# An antibody at the surface of a Wzt domain

The starting design is an antibody Fv whose heavy chain (HC) and light chain (LC) lie across the strands and adjoining loops of a bacterial Wzt C-terminal domain-containing protein. Every structure and binding effect described here is computed, and none is measured.

Target: MKVEIFTLCDAATADAGGKLNILGSFDRINAAAIPVTHPLCALAIKLRFERLEEGQKRIRISFMDTDGTAVMPTLEAATQVSFPPGEHSVTACLVLQIQQIKLPNYGEYSIDLAVDGRHEASIPFFVRPPLGQETES

Starting design: VH: QVQLQQWGAGLLKPSETLSLTCAVYGGSIRNYYWSWIRQPPGKGLEWIGEILDRRRIKYNPSLKSRVTMSVDTSKNQFSLKVSSVTAADTAVYFCARQYNDPDSGNVWGKGTTVTVSS VL: QSVLTQPPSASGTPGQRVSISCSGSSSNIGTAFVWWYQQLPGTAPKLLIFANNERPSGVPDRFSGSKSGTSASLAISGLRSEDEADYYCAAAEASTGLMVFGTGTKVTVL

Numbering runs sequentially along each chain, without an antibody scheme. Binder residues carry HC or LC, and all others belong to the target.

The first two HC loops meet target R118, H119, M64 and D112, while the third reaches R58 and R60. The LC covers R58 and the strand from E76 to A78. Each variant is compared with the parent, the best design so far.

## The heavy-chain loops and their light-chain neighbours

Q: HC Y32 rests against target R118, and HC Y33 against A114. What happens with HC Y32->A and HC Y33->K?

A: The variant is predicted to bind far worse and cannot be placed reliably on the target. Losing the aromatic surfaces may be costly, as may adding a lysine near target arginines, but the effects cannot be separated.

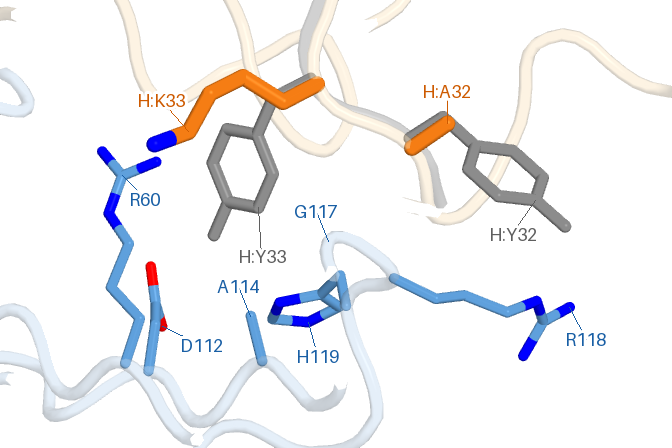
HC Y32->A and HC Y33->K overlaid on the parent's pose near A114 and R118, with old side chains gray, new ones orange and target residues blue. Each close-up shows one of several predicted models, with close polar atoms joined by dashes; the text follows the consensus of the predictions, so the two can differ.

Q: HC R56 lies against M64, forms a salt bridge with D112 and hydrogen-bonds to S122, while LC A94 touches P73. How do HC R56->A and LC A94->K fare?

A: The modelled interface deteriorates sharply, leaving no dependable pose. Alanine cannot replace the arginine's charge pairing, and lysine may crowd P73. Either could be responsible.

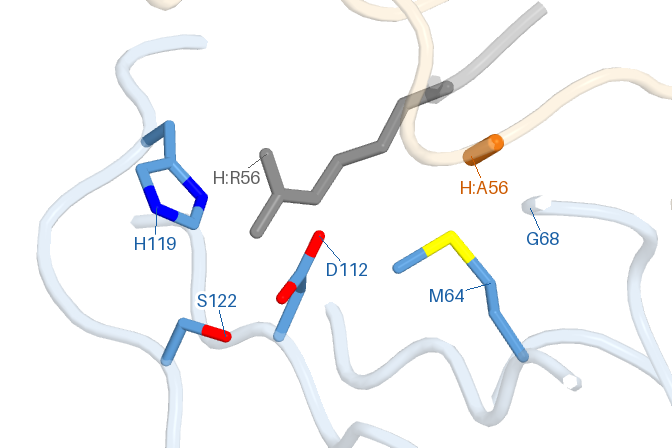
HC R56->A with target M64, D112 and S122.

Q: HC L52 sits against H119, and HC R55 shares a backbone hydrogen bond with G68. What about HC L52->N with HC R55->H?

A: This pair is computed to be strongly unfavorable, and its contacts are uncertain. One possibility is that polar asparagine poorly replaces leucine's nonpolar surface against the target histidine.

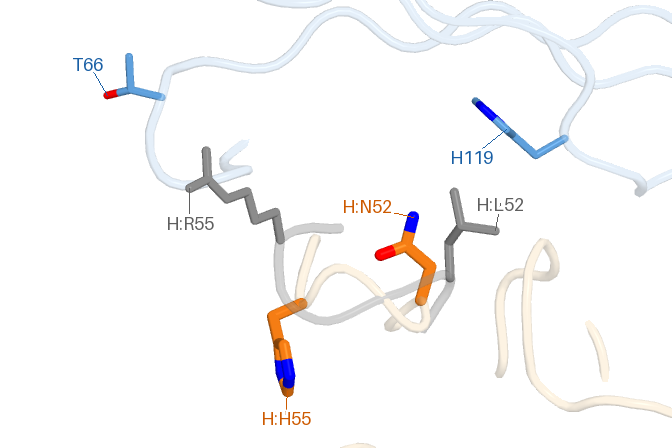
HC L52->N and HC R55->H with target T66 and H119.

Q: HC Y99 leans on R60 and G117, while LC S95 only grazes P73. Where do HC Y99->T and LC S95->I lead?

A: The variant is expected to be a weaker binder, with no well-defined placement. Threonine probably cannot cover the target arginine as a broad ring does, though the isoleucine may also contribute.

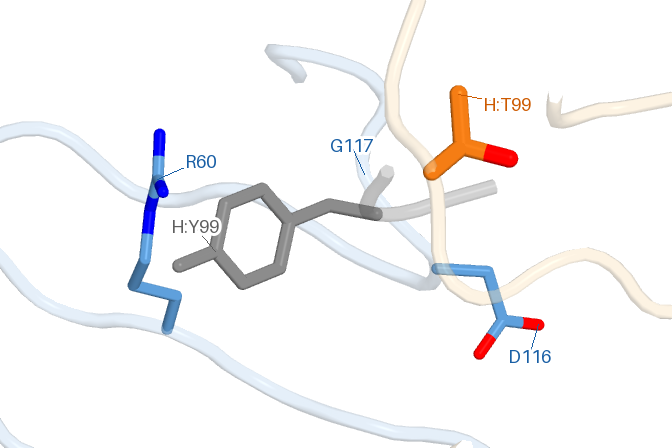
HC Y99->T with target R60, D116 and G117.

Q: HC K58 hydrogen-bonds to T74 and sits near the like charge of R60, while HC R56 engages M64, D112 and S122. What follows from HC R56->M and HC K58->E?

A: Together they are expected to hurt, and the pose is unresolved. Glutamate might suit R60, but methionine cannot form a salt bridge with D112, a loss that may outweigh any gain.

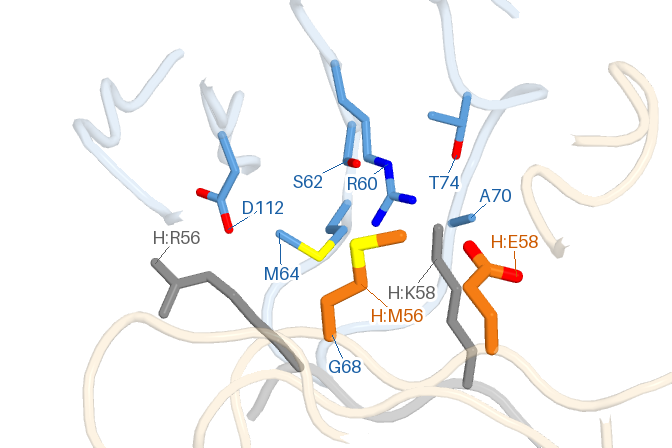
HC R56->M and HC K58->E with target R60, M64, T74 and D112.

## Along the strand around target E76

Q: LC F33 nestles against R58, E76, A77 and A78, with a backbone hydrogen bond to E76. HC I57 just brushes G68. What do HC I57->Y and LC F33->W do?

A: The variant is predicted to bind much worse, and no trustworthy pose emerges. Tryptophan may be too bulky for the phenylalanine's site, although the added tyrosine could also interfere.

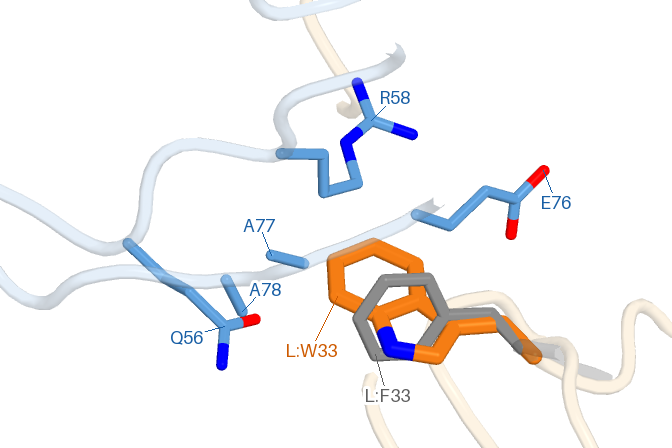
LC F33->W overlaid on the parent's pose, with target R58, E76, A77 and A78.

Q: HC N31 lies against R118 and shares a backbone hydrogen bond with H119. Suppose HC N31->L accompanies LC F33->L, at that same site beside R58 and E76?

A: The modelled interface deteriorates greatly, and the new contacts cannot be assigned. Leucine is hydrophobic but lacks phenylalanine's flat face, so shape may matter here. The HC swap's share is unknown.

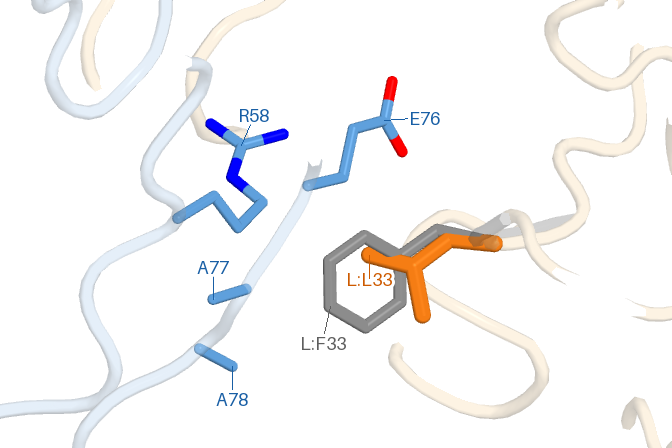
LC F33->L overlaid on the parent's pose, with target R58, E76, A77 and A78.

Q: The parent is still the starting design, with HC K58 bonded to T74 near R60, and LC A92 scarcely reaching E76. How do HC K58->S and LC A92->T compare?

A: This variant is predicted to bind better and becomes the parent. HC S58 makes no lasting target contact, while LC T92 hydrogen-bonds to E76. Relief of repulsion near R60, the new bond, or both could explain the gain.

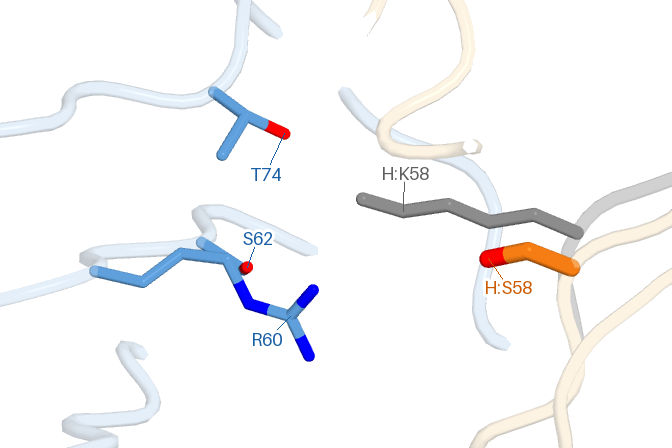
HC K58->S with target R60, S62 and T74.

Q: HC N31 contacts R118 and the H119 backbone, and LC T31 lightly touches E76. What comes of HC N31->R with LC T31->G?

A: The combination is computed to be unfavorable, so the parent stays. HC R31 keeps the old contacts and adds a hydrogen bond to the H119 backbone and a salt bridge with E120, but brings positive charge near R118. LC G31 has no steady contact, and glycine may loosen its loop.

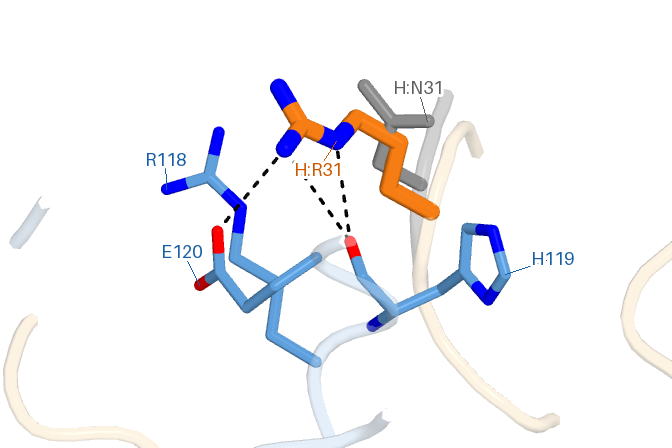
HC N31->R with target R118, H119 and E120.

Q: In this parent, HC N100 shares a backbone hydrogen bond with D116, and LC T31 skims E76. What about HC N100->D and LC T31->S?

A: The modelled interface improves, and both swaps are carried forward. HC D100 only brushes R58, and LC S31 still skims E76. Aspartate may complement this arginine-rich surface, but such faint contacts do not explain the gain.

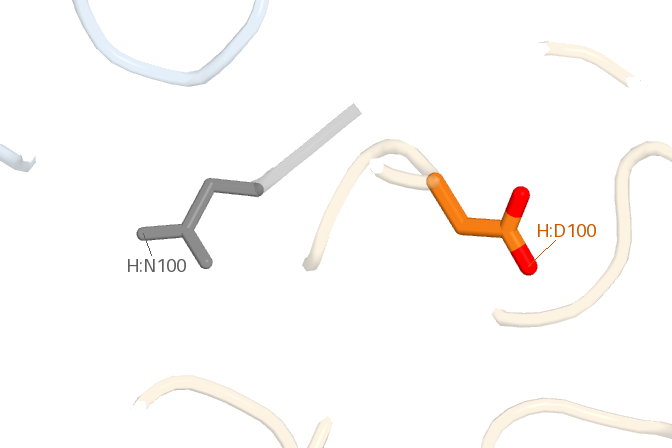
HC N100->D, with the earlier binder overlaid on the variant's pose.

Q: LC A32 makes only glancing contact with E76. What does LC A32->M do alone?

A: The variant is expected to be a much stronger binder and takes over as parent. The methionine lies against T74 and E76, probably filling space that alanine leaves open. Elsewhere, HC D100 gains a backbone hydrogen bond to R58, LC F50 settles against R58, and LC T92 hydrogen-bonds to R60, while HC E50 loses its salt bridge with R60. Some of the benefit may therefore come from a wider adjustment of the interface.

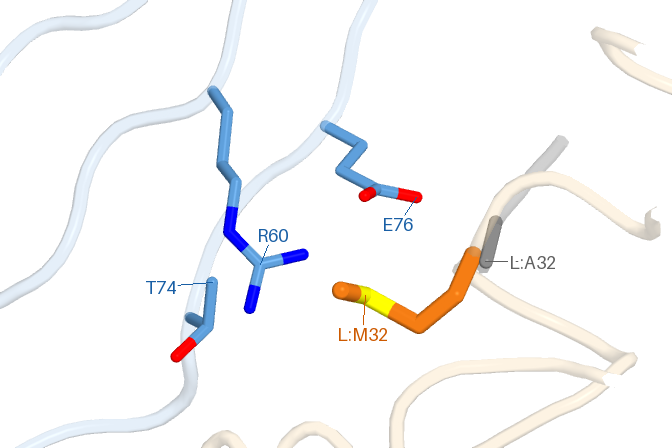
LC A32->M with target R60, T74 and E76.

## The heavy-chain side of the interface

Q: HC R55 now has no persistent target contact, and HC Q98 grazes G117. How do HC R55->F and HC Q98->Y fare?

A: They are expected to hurt and are dropped. Neither ring finds a steady partner on the target. The contacts offer little explanation, though the swaps might disturb the loops.

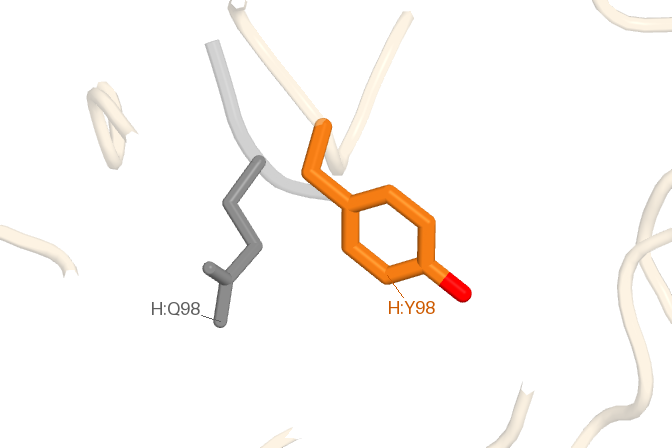
The swap HC Q98->Y in close-up.

Q: HC N31 still meets R118 and the H119 backbone. What happens with HC N31->R by itself?

A: The variant is predicted to bind about as well as the parent, which is retained. The arginine preserves those contacts while sitting near the like charge of R118, and HC R55 gains a salt bridge with E108. This suggests that LC T31->G accounts for the earlier pair's loss, although the parents differ.

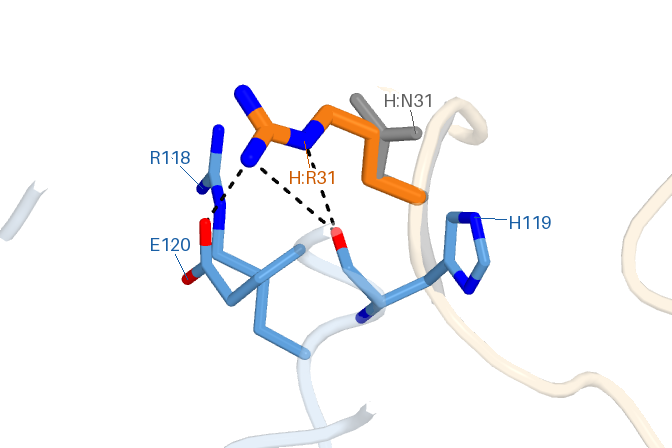
HC N31->R beside target R118, H119 and E120.

## The light-chain loops and target H119

Q: LC M32 covers T74 and E76, while LC F33 fits against R58 and E76 through A78. What follows from LC M32->H and LC F33->N?

A: The pair is computed to be highly unfavorable, with no reliable placement. Both swaps put polar groups where nonpolar side chains lie, which probably undermines packing along the strand.

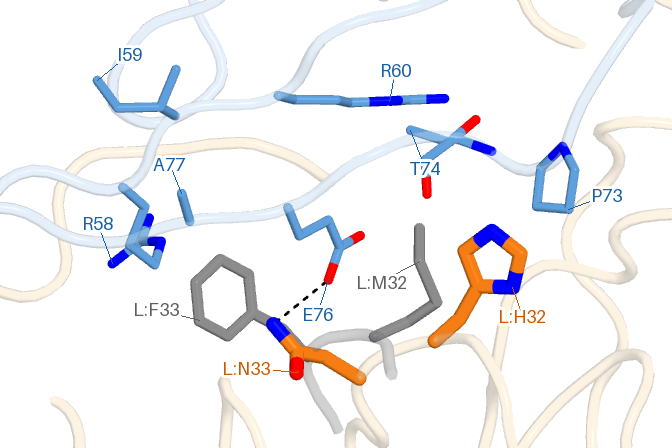
LC M32->H and LC F33->N with target R58, T74, E76 and A77.

Q: And LC F33->N alone, replacing the ring beside R58 and E76 through A78 while LC M32 stays?

A: This too is expected to be a far weaker binder, and its pose is uncertain. Here the loss belongs to a single swap. Asparagine could still make a backbone hydrogen bond, so the missing ring is the likely cause.

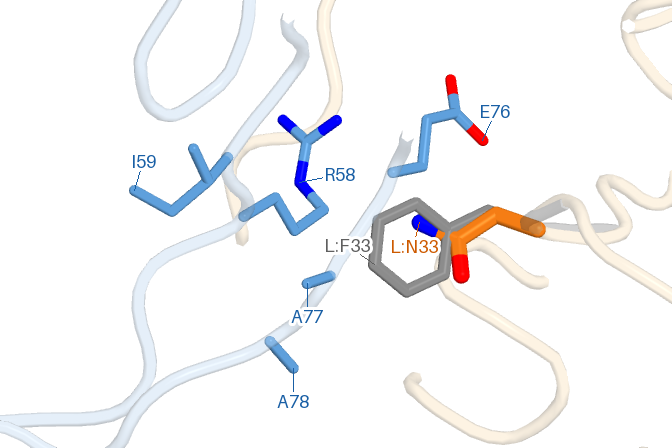
LC F33->N overlaid on the parent's pose, with target R58, E76, A77 and A78.

Q: HC L52 presses against H119. What is the effect of HC L52->H?

A: The modelled interface deteriorates severely, and no clear arrangement remains. Together with the earlier variant carrying asparagine here, this suggests that H119 is best met by a nonpolar side chain of leucine's shape.

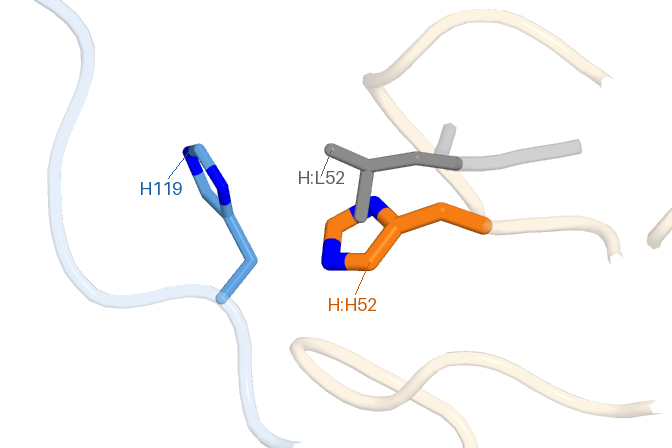
HC L52->H with target H119.

Q: LC T96 just reaches A70, and LC G97 makes a backbone hydrogen bond to R60. Where do LC T96->F and LC G97->Q lead?

A: The variant is predicted to bind far worse and is set aside. LC F96 finds no stable contact, while LC Q97 hydrogen-bonds to S62 and T74 instead of R60. Glycine may allow a loop shape that presents the backbone to R60, but the bulky phenylalanine could also be at fault.

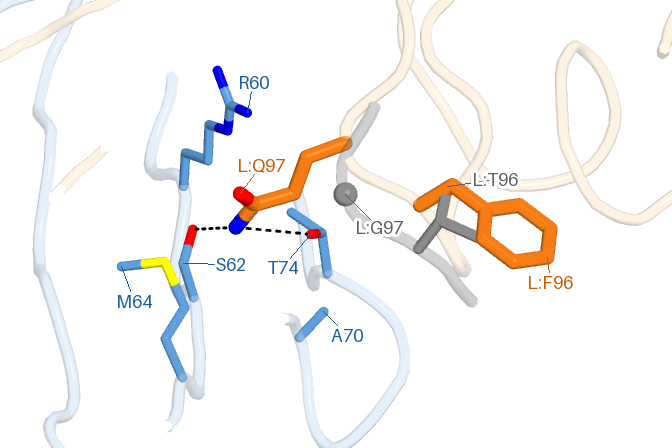
LC T96->F and LC G97->Q with target R60, S62, A70 and T74.

## The whole interface

The best design overall carries HC K58->S, HC N100->D, LC T31->S, LC A32->M and LC A92->T. It is predicted to bind far better than the starting design, and its interface is modelled with confidence.

Final design: VH: QVQLQQWGAGLLKPSETLSLTCAVYGGSIRNYYWSWIRQPPGKGLEWIGEILDRRRISYNPSLKSRVTMSVDTSKNQFSLKVSSVTAADTAVYFCARQYDDPDSGNVWGKGTTVTVSS VL: QSVLTQPPSASGTPGQRVSISCSGSSSNIGSMFVWWYQQLPGTAPKLLIFANNERPSGVPDRFSGSKSGTSASLAISGLRSEDEADYYCAATEASTGLMVFGTGTKVTVL

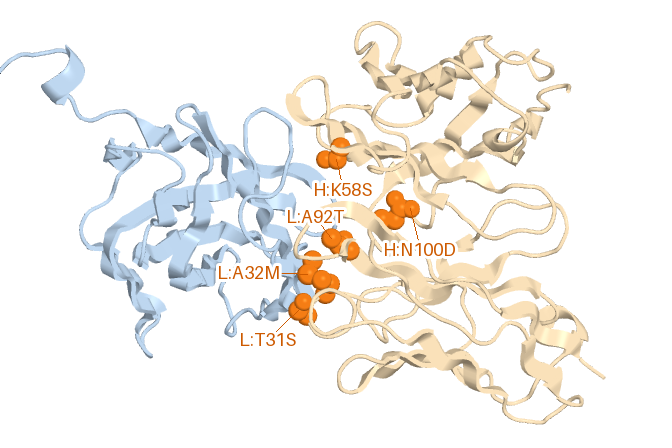
The final complex, with the target pale blue, the binder pale orange and side chains that differ from the start as orange spheres.

The predictions favor nonpolar and aromatic cover over target R58 and the stretch from T74 to A78. The clearest evidence is for a long, flexible side chain at LC M32 and a phenyl ring at LC F33, each supported by a single swap. LC W35, LC F50 and LC A51 also surround R58. Target R60 is met by hydrogen bonds from HC Y99, LC T92 and the backbone of LC G97. Small, neutral HC S58 and acidic HC D100 are plausible matches for this basic patch, though each arrives with another swap.

On the HC side, the predictions favor nonpolar HC L52 against H119. With less certainty, because the evidence comes from pairs, they also favor aromatic HC Y32 against R118 and positive HC R56 beside D112.

They argue against polar replacements for LC F33 or HC L52. More tentatively, they discourage resizing LC F33, putting glycine in place of LC S31, enlarging LC T96 and LC G97 together, or adding rings where the target offers nothing for them to rest on.